Tuning a minibinder against an Rrf2 family regulator

An arginine projected from a helix at the centre of the binding site, with a second arginine beside it and valines and methionines nearby. The target was a bacterial Rrf2 family transcriptional regulator, and the binder was a helical miniprotein of 71 residues. Binding was never measured, and every structure and effect described here was a computer prediction.

Target sequence: MAISSRFSVAVHILSLLEISKNERLTSEIIASSVNTNSVVVRRIMGMLNKAGIIITSPGVAGARISRPISTITLLDVYLAVEVEQQDHLFTIHDKANPQCLVGKNIQHTLEQRFIQAQRAMEMELSQVTIEQIVADLLIQDSDISTYPFK

Starting binder sequence: GRAERRRLYREYRAAKEAQIRGDYDYMKDHPELLEQFGFTAEEMAALTFEDDLDDMWKTAPESFEDWLAEQ

Folding the sequences together gives this model.
């Protein structure tokens, strides 16, 4: 399975909520920015809400980010939306032939190396905040007033 | 007054439910919409209309007041 883009959509949602925090963005408006069906956006927002990264208020349109974006890392977002992959980024085949030196030992031999590779990826994600992502977006174009979507 | 506002609120709720039903039915006919973002067949099969409607209410629908202002 390819690494999914639901993680990047989650980051897109949070960036849009921060940049347009003085506006009440519905899931339909966010879906227009992502250019996808709003069901996709609602599912991902539900995961972010369950993880406590966004919150909603009764009777108020628009979710908001629950805490300062300097405290939300890319790892936090990854763990919120990639629940099945957070323990096992790499899978190893099982039931290899134990009468073969390689078959007997391949799972144990690869396991620690795959765990270390996943930890390295997670370490990199933990060093980047949503604040940094938003700052990088605004560096690309500092006048967002010319865009139809903010 | 109050009777008209209650009728309009029921209309608002019905309109949102109809919108979500259309989106949900379209998604069920086009599973690639979720698949391209890494949702598994199991995740997609578990998603009911009632789940999607709940997600809509939890994740920032247009408010009744905003909807009403557009009528």
């Amino acid at each position: 399975m390819a690494i999914s883009s639901r993680f990047s959509v989650a980051v897109h949602i949070l960036s849009l909520l921060e940049i347009s925090k003085n506006e009440r963005l519905t899931s339909e408006i966010i879906a227009s920015s992502v250019n996808t069906n709003s069901v996709v956006v609602r599912r991902i927002m539900g995961m972010l809400n369950k993880a406590g990264i966004i919150i909603t208020s009764p009777g108020v349109a628009g979710a908001r980010i629950s805490r300062p974006i300097s405290t939300i890392t890319l790892l936090d977002v990854y763990l919120a939306v990639e629940v099945e992959q957070q323990d096992h980024l790499f899978t190893i085949h099982d039931k290899a032939n134990p009468q073969c030196l390689v078959g007997k030992n391949i799972q144990h031999t690869l396991e620690q190396r795959f765990i270390q590779a996943q930890r390295a990826m997670e370490m990199e994600l933990s060093q980047v905040t949503i604040e940094q992502i938003v700052a990088d977006l605004l560096i690309q174009d500092s006048d967002i007033s010319t865009y139809p979507f903010k | 007054g109050r009777a008209e506002r209650r009728r309009l609120y029921r209309e608002y709720r019905a309109a949102k439910e109809a919108q979500i039903r259309g989106d949900y039915d379209y998604m069920k006919d086009h599973p690639e919409l979720l698949e391209q973002f890494g949702f598994t067949a199991e995740e997609m099969a578990a998603l009911t209309f009632e789940d999607d409607l709940d997600d809509m209410w939890k994740t920032a629908p247009e408010s009744f007041e905003d909807w009403l202002a557009e009528q």

In the starting complex, that central arginine, target R42, formed salt bridges with binder D23 and D52. Its neighbour, target R43, met binder F39, L47 and D55, while binder F37 nestled among target S5, R6, V9, T36 and V40. Each variant was built on the working design, meaning the best binder up to that point, and compared with it. All mutations were in the binder.

Judged against the starting design, L47Y conferred improved predicted binding. Both the leucine and the tyrosine at this loop position rested against target R43. Elsewhere, binder I20 gained contact with target R42 and binder E43 gained a backbone hydrogen bond with target R43, while binder D52 left target V39. The flat tyrosine ring may have suited the arginine better than a branched aliphatic chain did. L47Y was carried forward.

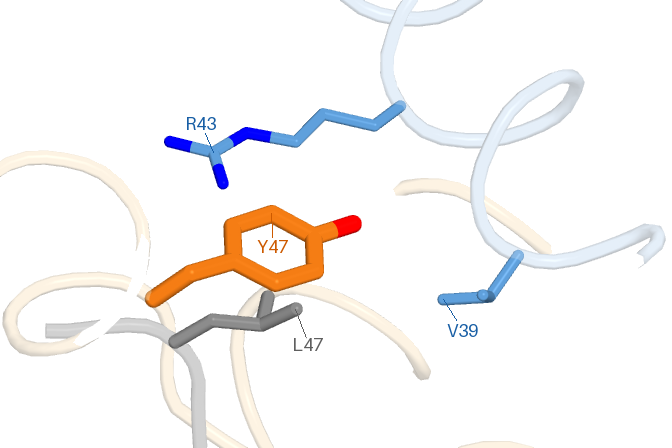
Binder mutation L47Y, with the old side chain in gray, the new one in orange, and target V39 and R43 in blue. Throughout, dashed lines are the polar contacts of just the one model drawn; the text counts only contacts that most of the models share.

For D23E with A60S, the model indicated improved binding. Binder E23 kept the salt bridge to target R42 and stayed near the like-charged target E28, but lost the aspartate's hydrogen bond to target S38. Binder A60 had touched target T56, A61 and G62, whereas the serine lay against target T26 and hydrogen-bonded to the backbone of target S27. Binder T59 also gained a bond between its backbone and that of target A63, and binder D55 met target G46. The loop may have found a better seat, although neither mutation was tested alone. Both joined the working design.

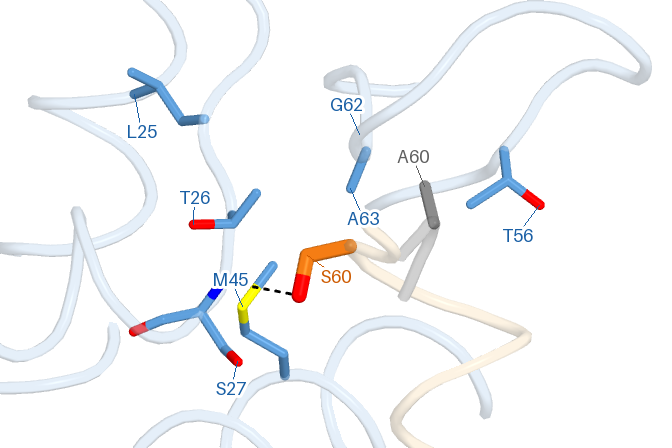
Binder mutation A60S, with target residues including T26, S27, G62 and A63.

The pair F39Q and S60F was predicted to weaken binding greatly. Binder F39 had sat among target R6, R43 and M47, and the glutamine reached only target R43, to which it hydrogen-bonded. Binder F60 gave up the serine's hydrogen bond and leaned on target L25, T26 and M45. Losing the ring at binder position 39 was a plausible cause, since arginines offer nonpolar surface as well as charge, but either mutation could have contributed.

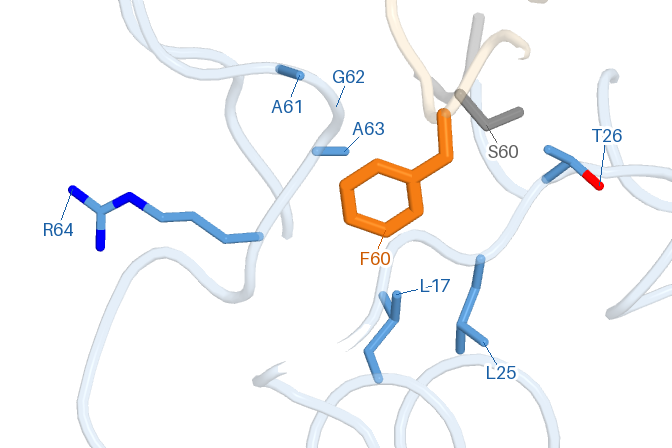
Binder mutation S60F, with target residues including L25, T26, G62 and A63.

Relative to the working design, F39R with Y47L conferred greatly diminished binding in the prediction. The model could not place this binder reliably, so there were no new contacts to interpret. The variant put a positive charge where phenylalanine had lain against target R6 and R43, which would be expected to repel it. It also undid the earlier, favorable tyrosine mutation.

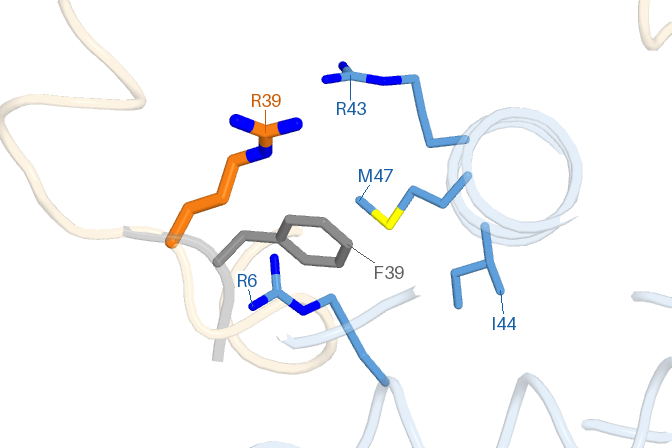
Binder mutation F39R, with target R6, R43, I44 and M47.

Model output for D52F with K58P showed severely impaired binding. Binder position 52 traded its salt bridge with target R42 for nonpolar contact with target V39. Binder P58 still touched target T56, but without the backbone hydrogen bond seen with lysine. The binder shifted on the target, separating binder Q19 from target E28 and binder I20 from target R42. The lost charge pair, a proline in the fourth helix, or both may have unseated it.

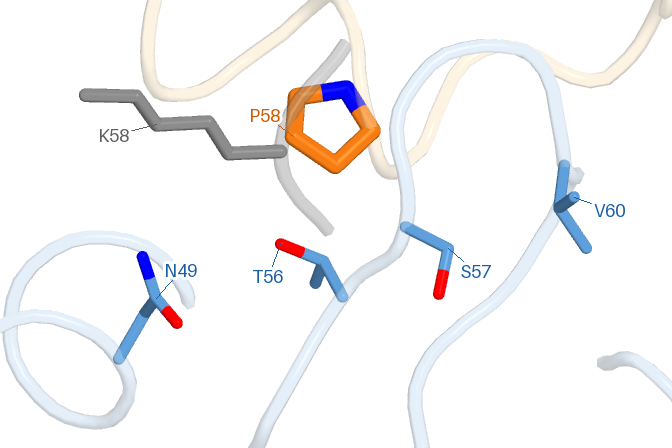
Binder mutation K58P, with target N49, T56, S57 and V60.

In the computational screen, M56P was predicted to weaken binding sharply. The methionine had rested against target R42, whereas the proline found no lasting partner. The binder again shifted, and its losses included the backbone hydrogen bond between binder G38 and target R6. Proline lacks the amide hydrogen that a helix uses for its internal bonds, so it probably disturbed the fourth helix in addition to removing a contact.

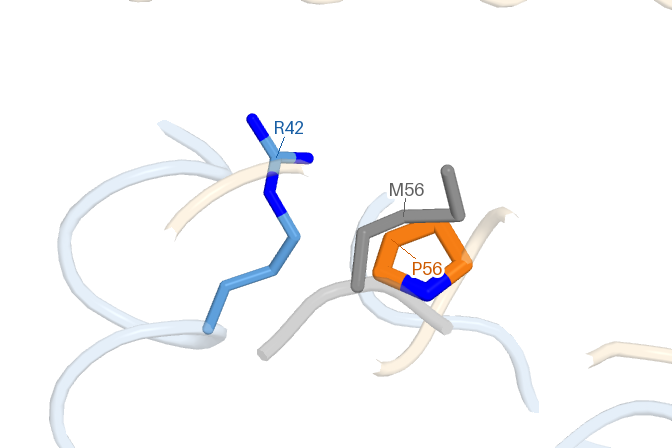
Binder mutation M56P, with target R42.

Compared with the working design, E43P with E62H gave much poorer predicted binding. Binder E43 had formed a salt bridge with target R6, made a backbone hydrogen bond with target R43 and touched target E84. The proline kept none of these. Binder E62 had only grazed target T26, and the histidine made no consistent contact. Position 43, in the binder's third helix, therefore seemed the likelier source of the damage, though the pairing left this unproven.

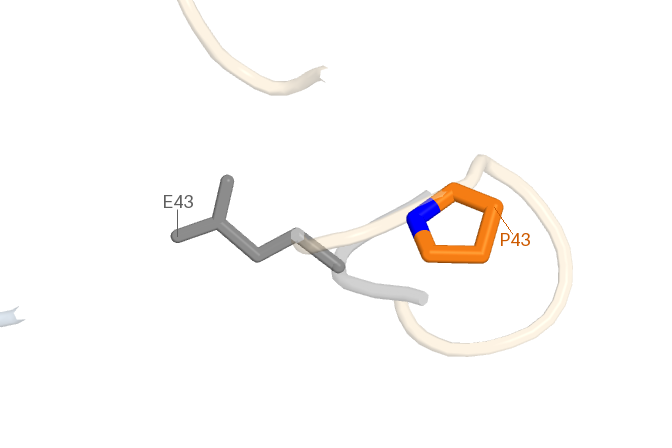
Binder mutation E43P, with the old binder laid onto the new pose and no target residue near enough to draw.

For D52E, the model returned impaired binding. The aspartate had paired with target R42, and the longer glutamate formed salt bridges with both target R42 and R43. However, binder I20 lost target R42, binder L33 lost target N37, and binder E43 lost its backbone hydrogen bond with target R43. Accommodating the extra methylene may have loosened the surrounding fit, a cost that an added salt bridge need not repay.

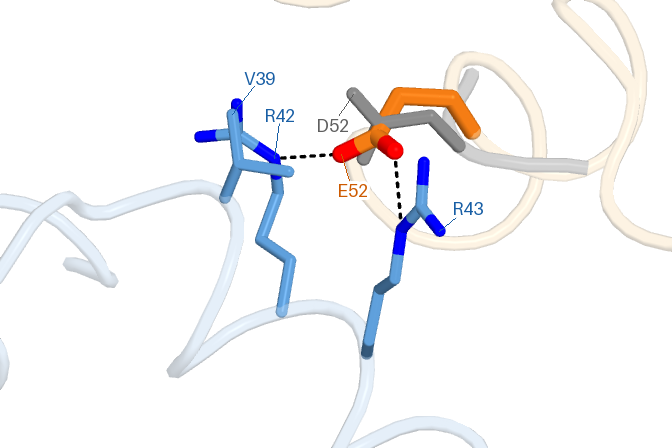
Binder mutation D52E, with target V39, R42 and R43.

E43D was predicted to weaken binding. The aspartate retained the backbone hydrogen bond with target R43 and remained near the negative charge of target E84, but it no longer formed a salt bridge with target R6. The shorter side chain apparently could not reach its partner, leaving the drawback of an acidic neighbour without the compensating attraction.

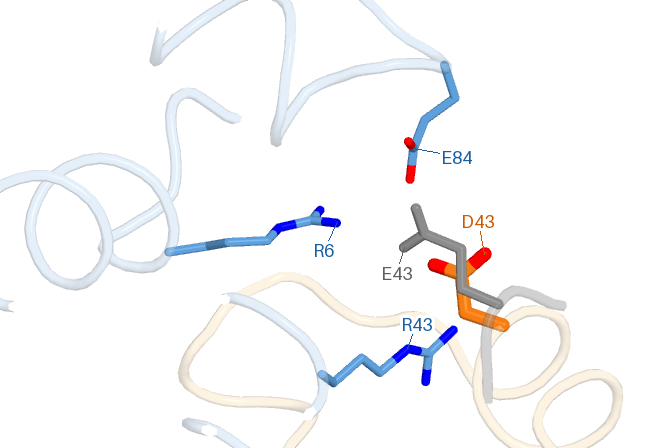
Binder mutation E43D, with target R6, R43 and E84.

Judged against the working design, F39L conferred greatly diminished predicted binding. The leucine touched target V40 and R43 but lost the phenylalanine's contacts with target R6 and M47. Nearby, binder F37 slipped away from target S5 and binder L33 from target N37. Because this mutation was made alone, it suggested that hydrophobicity was not enough at binder position 39, and that the breadth of the ring mattered.

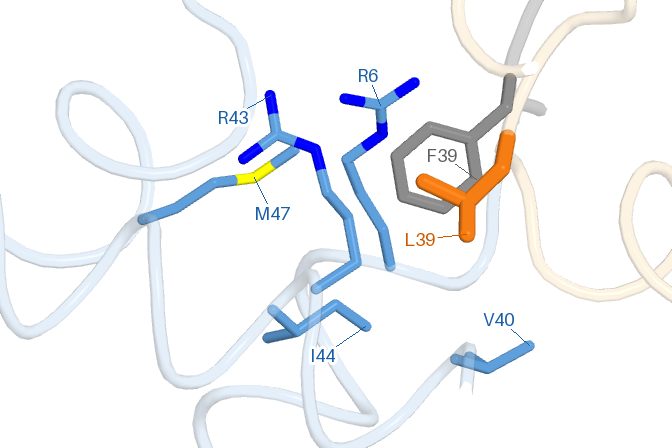
Binder mutation F39L, with target R6, V40, R43, I44 and M47.

Model output for Q19R showed essentially unaltered binding. In the binder's first helix, the glutamine's hydrogen bond to target E28 became a salt bridge, but the new arginine also sat close to target R42. Attraction and repulsion may have roughly cancelled. The working design kept its glutamine.

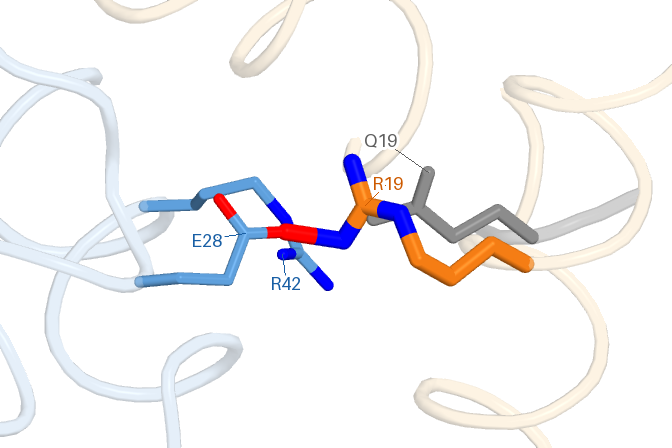
Binder mutation Q19R, with target E28 and R42.

Together, E23Q and Y47R were predicted to weaken binding. Binder Q23 touched target V39 and held target R42 with a hydrogen bond in place of a salt bridge. Binder R47 lay against target R43 as the tyrosine had, but now brought like charges together. Binder D52 gained a salt bridge to target R43, while binder I20, L33 and G38 lost contacts. Both mutations made the binder more positive opposite the target's arginines, a plausible explanation that could not be assigned to either one.

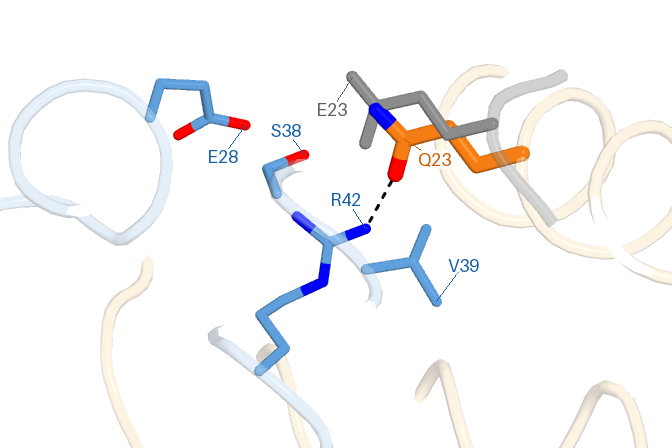
Binder mutation E23Q, with target E28, S38, V39 and R42.

Set against the working design, D55N with T59L conferred improved binding in the model. Binder D55 had rested on target G46 with no salt bridge, and the asparagine instead lay against target R42 and hydrogen-bonded to its backbone. Binder L59 kept the threonine's contact with target M45 and its backbone bond to target A63, and added packing against target N49 and A63. Binder K58 switched its hydrogen bonding from target T56 to target N49. Replacing an unpaired charge and covering more surface could each have helped, and both mutations entered the working design.

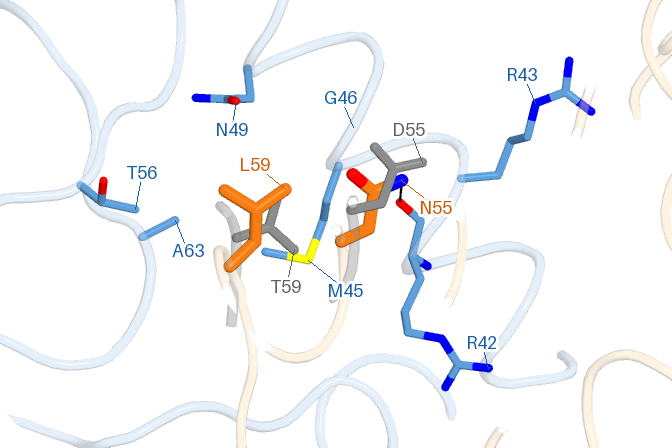
Binder mutations T59L and D55N, with target residues including R42, M45, G46, N49 and A63.

For E43Y with K58R, the model indicated impaired binding. The tyrosine reached target M47 but gave up the glutamate's salt bridge with target R6 and its contacts with target R43 and E84. Binder R58 kept the lysine's hydrogen bond to target N49 and added a backbone bond with target T56. As with the other replacements of binder E43, separation from target R6 was a likely cost, although K58R was not assessed separately.

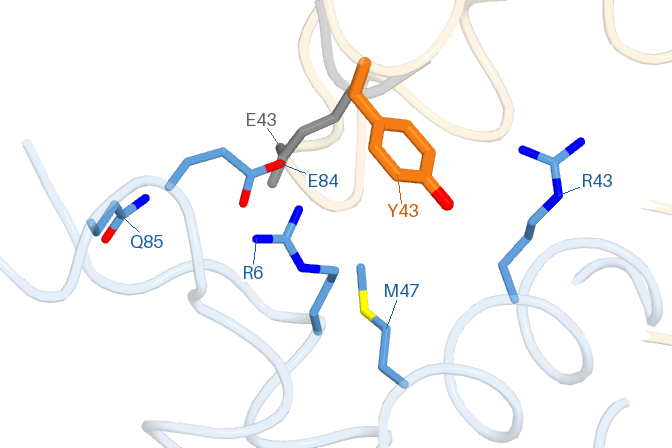
Binder mutation E43Y, with target R6, R43, M47, E84 and Q85.

In the screen, F39Q with S63E was predicted to weaken binding severely. No dependable arrangement of the complex emerged, so the new contacts could not be read. Binder S63 had only brushed target R24, whereas binder F39 had spanned target R6, R43 and M47. The result matched every other replacement of that phenylalanine, without excluding an effect of S63E.

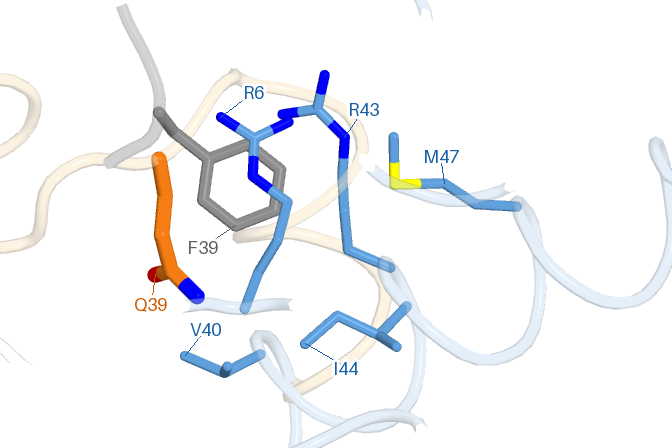
Binder mutation F39Q, with the variant laid onto the earlier design's pose beside target R6, V40, R43, I44 and M47.

Relative to the working design, G38N with Y47W conferred diminished predicted binding. Binder N38 kept the glycine's backbone hydrogen bond with target R6 and added contact with target S4, while the tryptophan rested on target R43 as the tyrosine had. Binder L59 gained target I54, but binder F37 lost target V9 and T36. Glycine permits loop shapes that most residues disfavor, so replacing it may have displaced the adjacent phenylalanine. The bulkier tryptophan could also have been responsible.

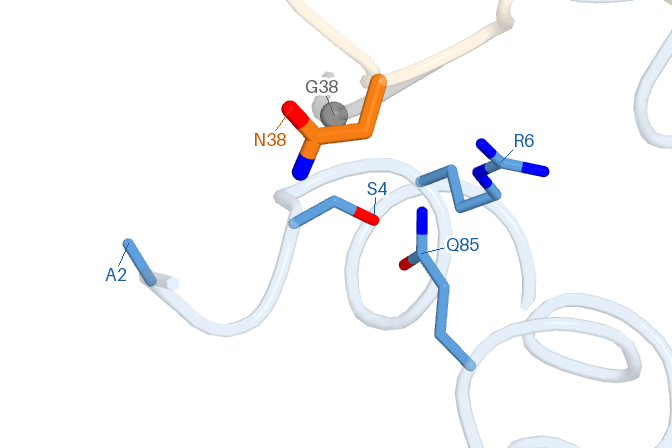
Binder mutation G38N, with target A2, S4, R6 and Q85.

The model's output for E35N was essentially unaltered binding. Neither side chain at this position in the second helix made a persistent contact with the target, which probably explained the tolerance. A hydrogen bond appeared between the backbones of binder S60 and target S27 without evident benefit, and the mutation was not kept.

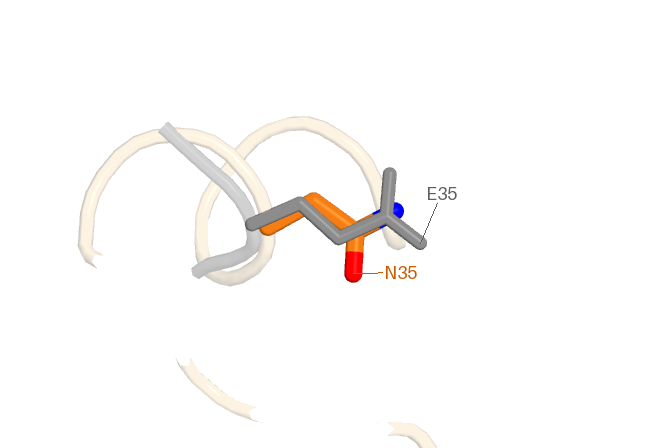
Binder mutation E35N, with no target residue near enough to draw.

The best design overall carried D23E, L47Y, D55N, T59L and A60S. It was predicted to bind far better than the starting design, and its interface was modelled with confidence.

Final binder sequence: GRAERRRLYREYRAAKEAQIRGEYDYMKDHPELLEQFGFTAEEMAAYTFEDDLDNMWKLSPESFEDWLAEQ

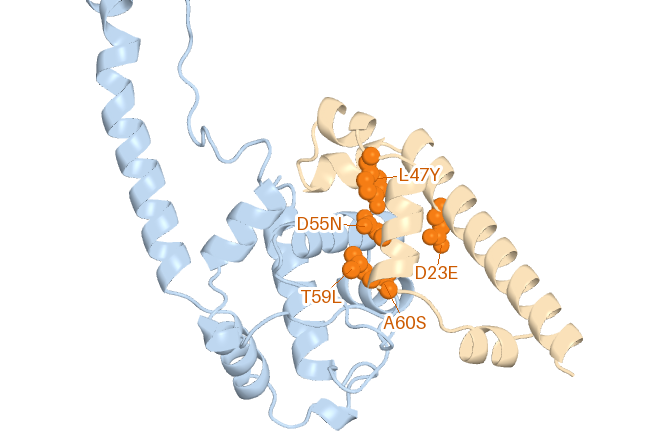
The whole final complex, with the target in pale blue, the binder in pale orange, and side chains that differ from the start as orange spheres.

Taken together, the predictions favored a binder that met target R6, R42 and R43 with both aromatic rings and well-placed acids. They favored phenylalanine at binder position 39, spanning target R6, R43 and M47, and tyrosine at binder position 47 against target R43. Binder F37, never mutated, covered the neighbouring patch around target V9 and V40. The preferred length of acid depended on the site: glutamate at binder position 43 to reach target R6, and aspartate at binder position 52 to pair with target R42.

On the less direct evidence of paired mutations, the predictions also favored binder E23 and N55 around target R42, binder L59 against target M45, N49 and A63, and a small polar serine at binder position 60 beside target T26 and S27. They argued against replacing binder F39, even with leucine, and against proline in the interface helices, most clearly in place of binder M56. Added positive charge near the target's arginines never brought a predicted gain, and neither did the extra salt bridge that came at the expense of surrounding contacts.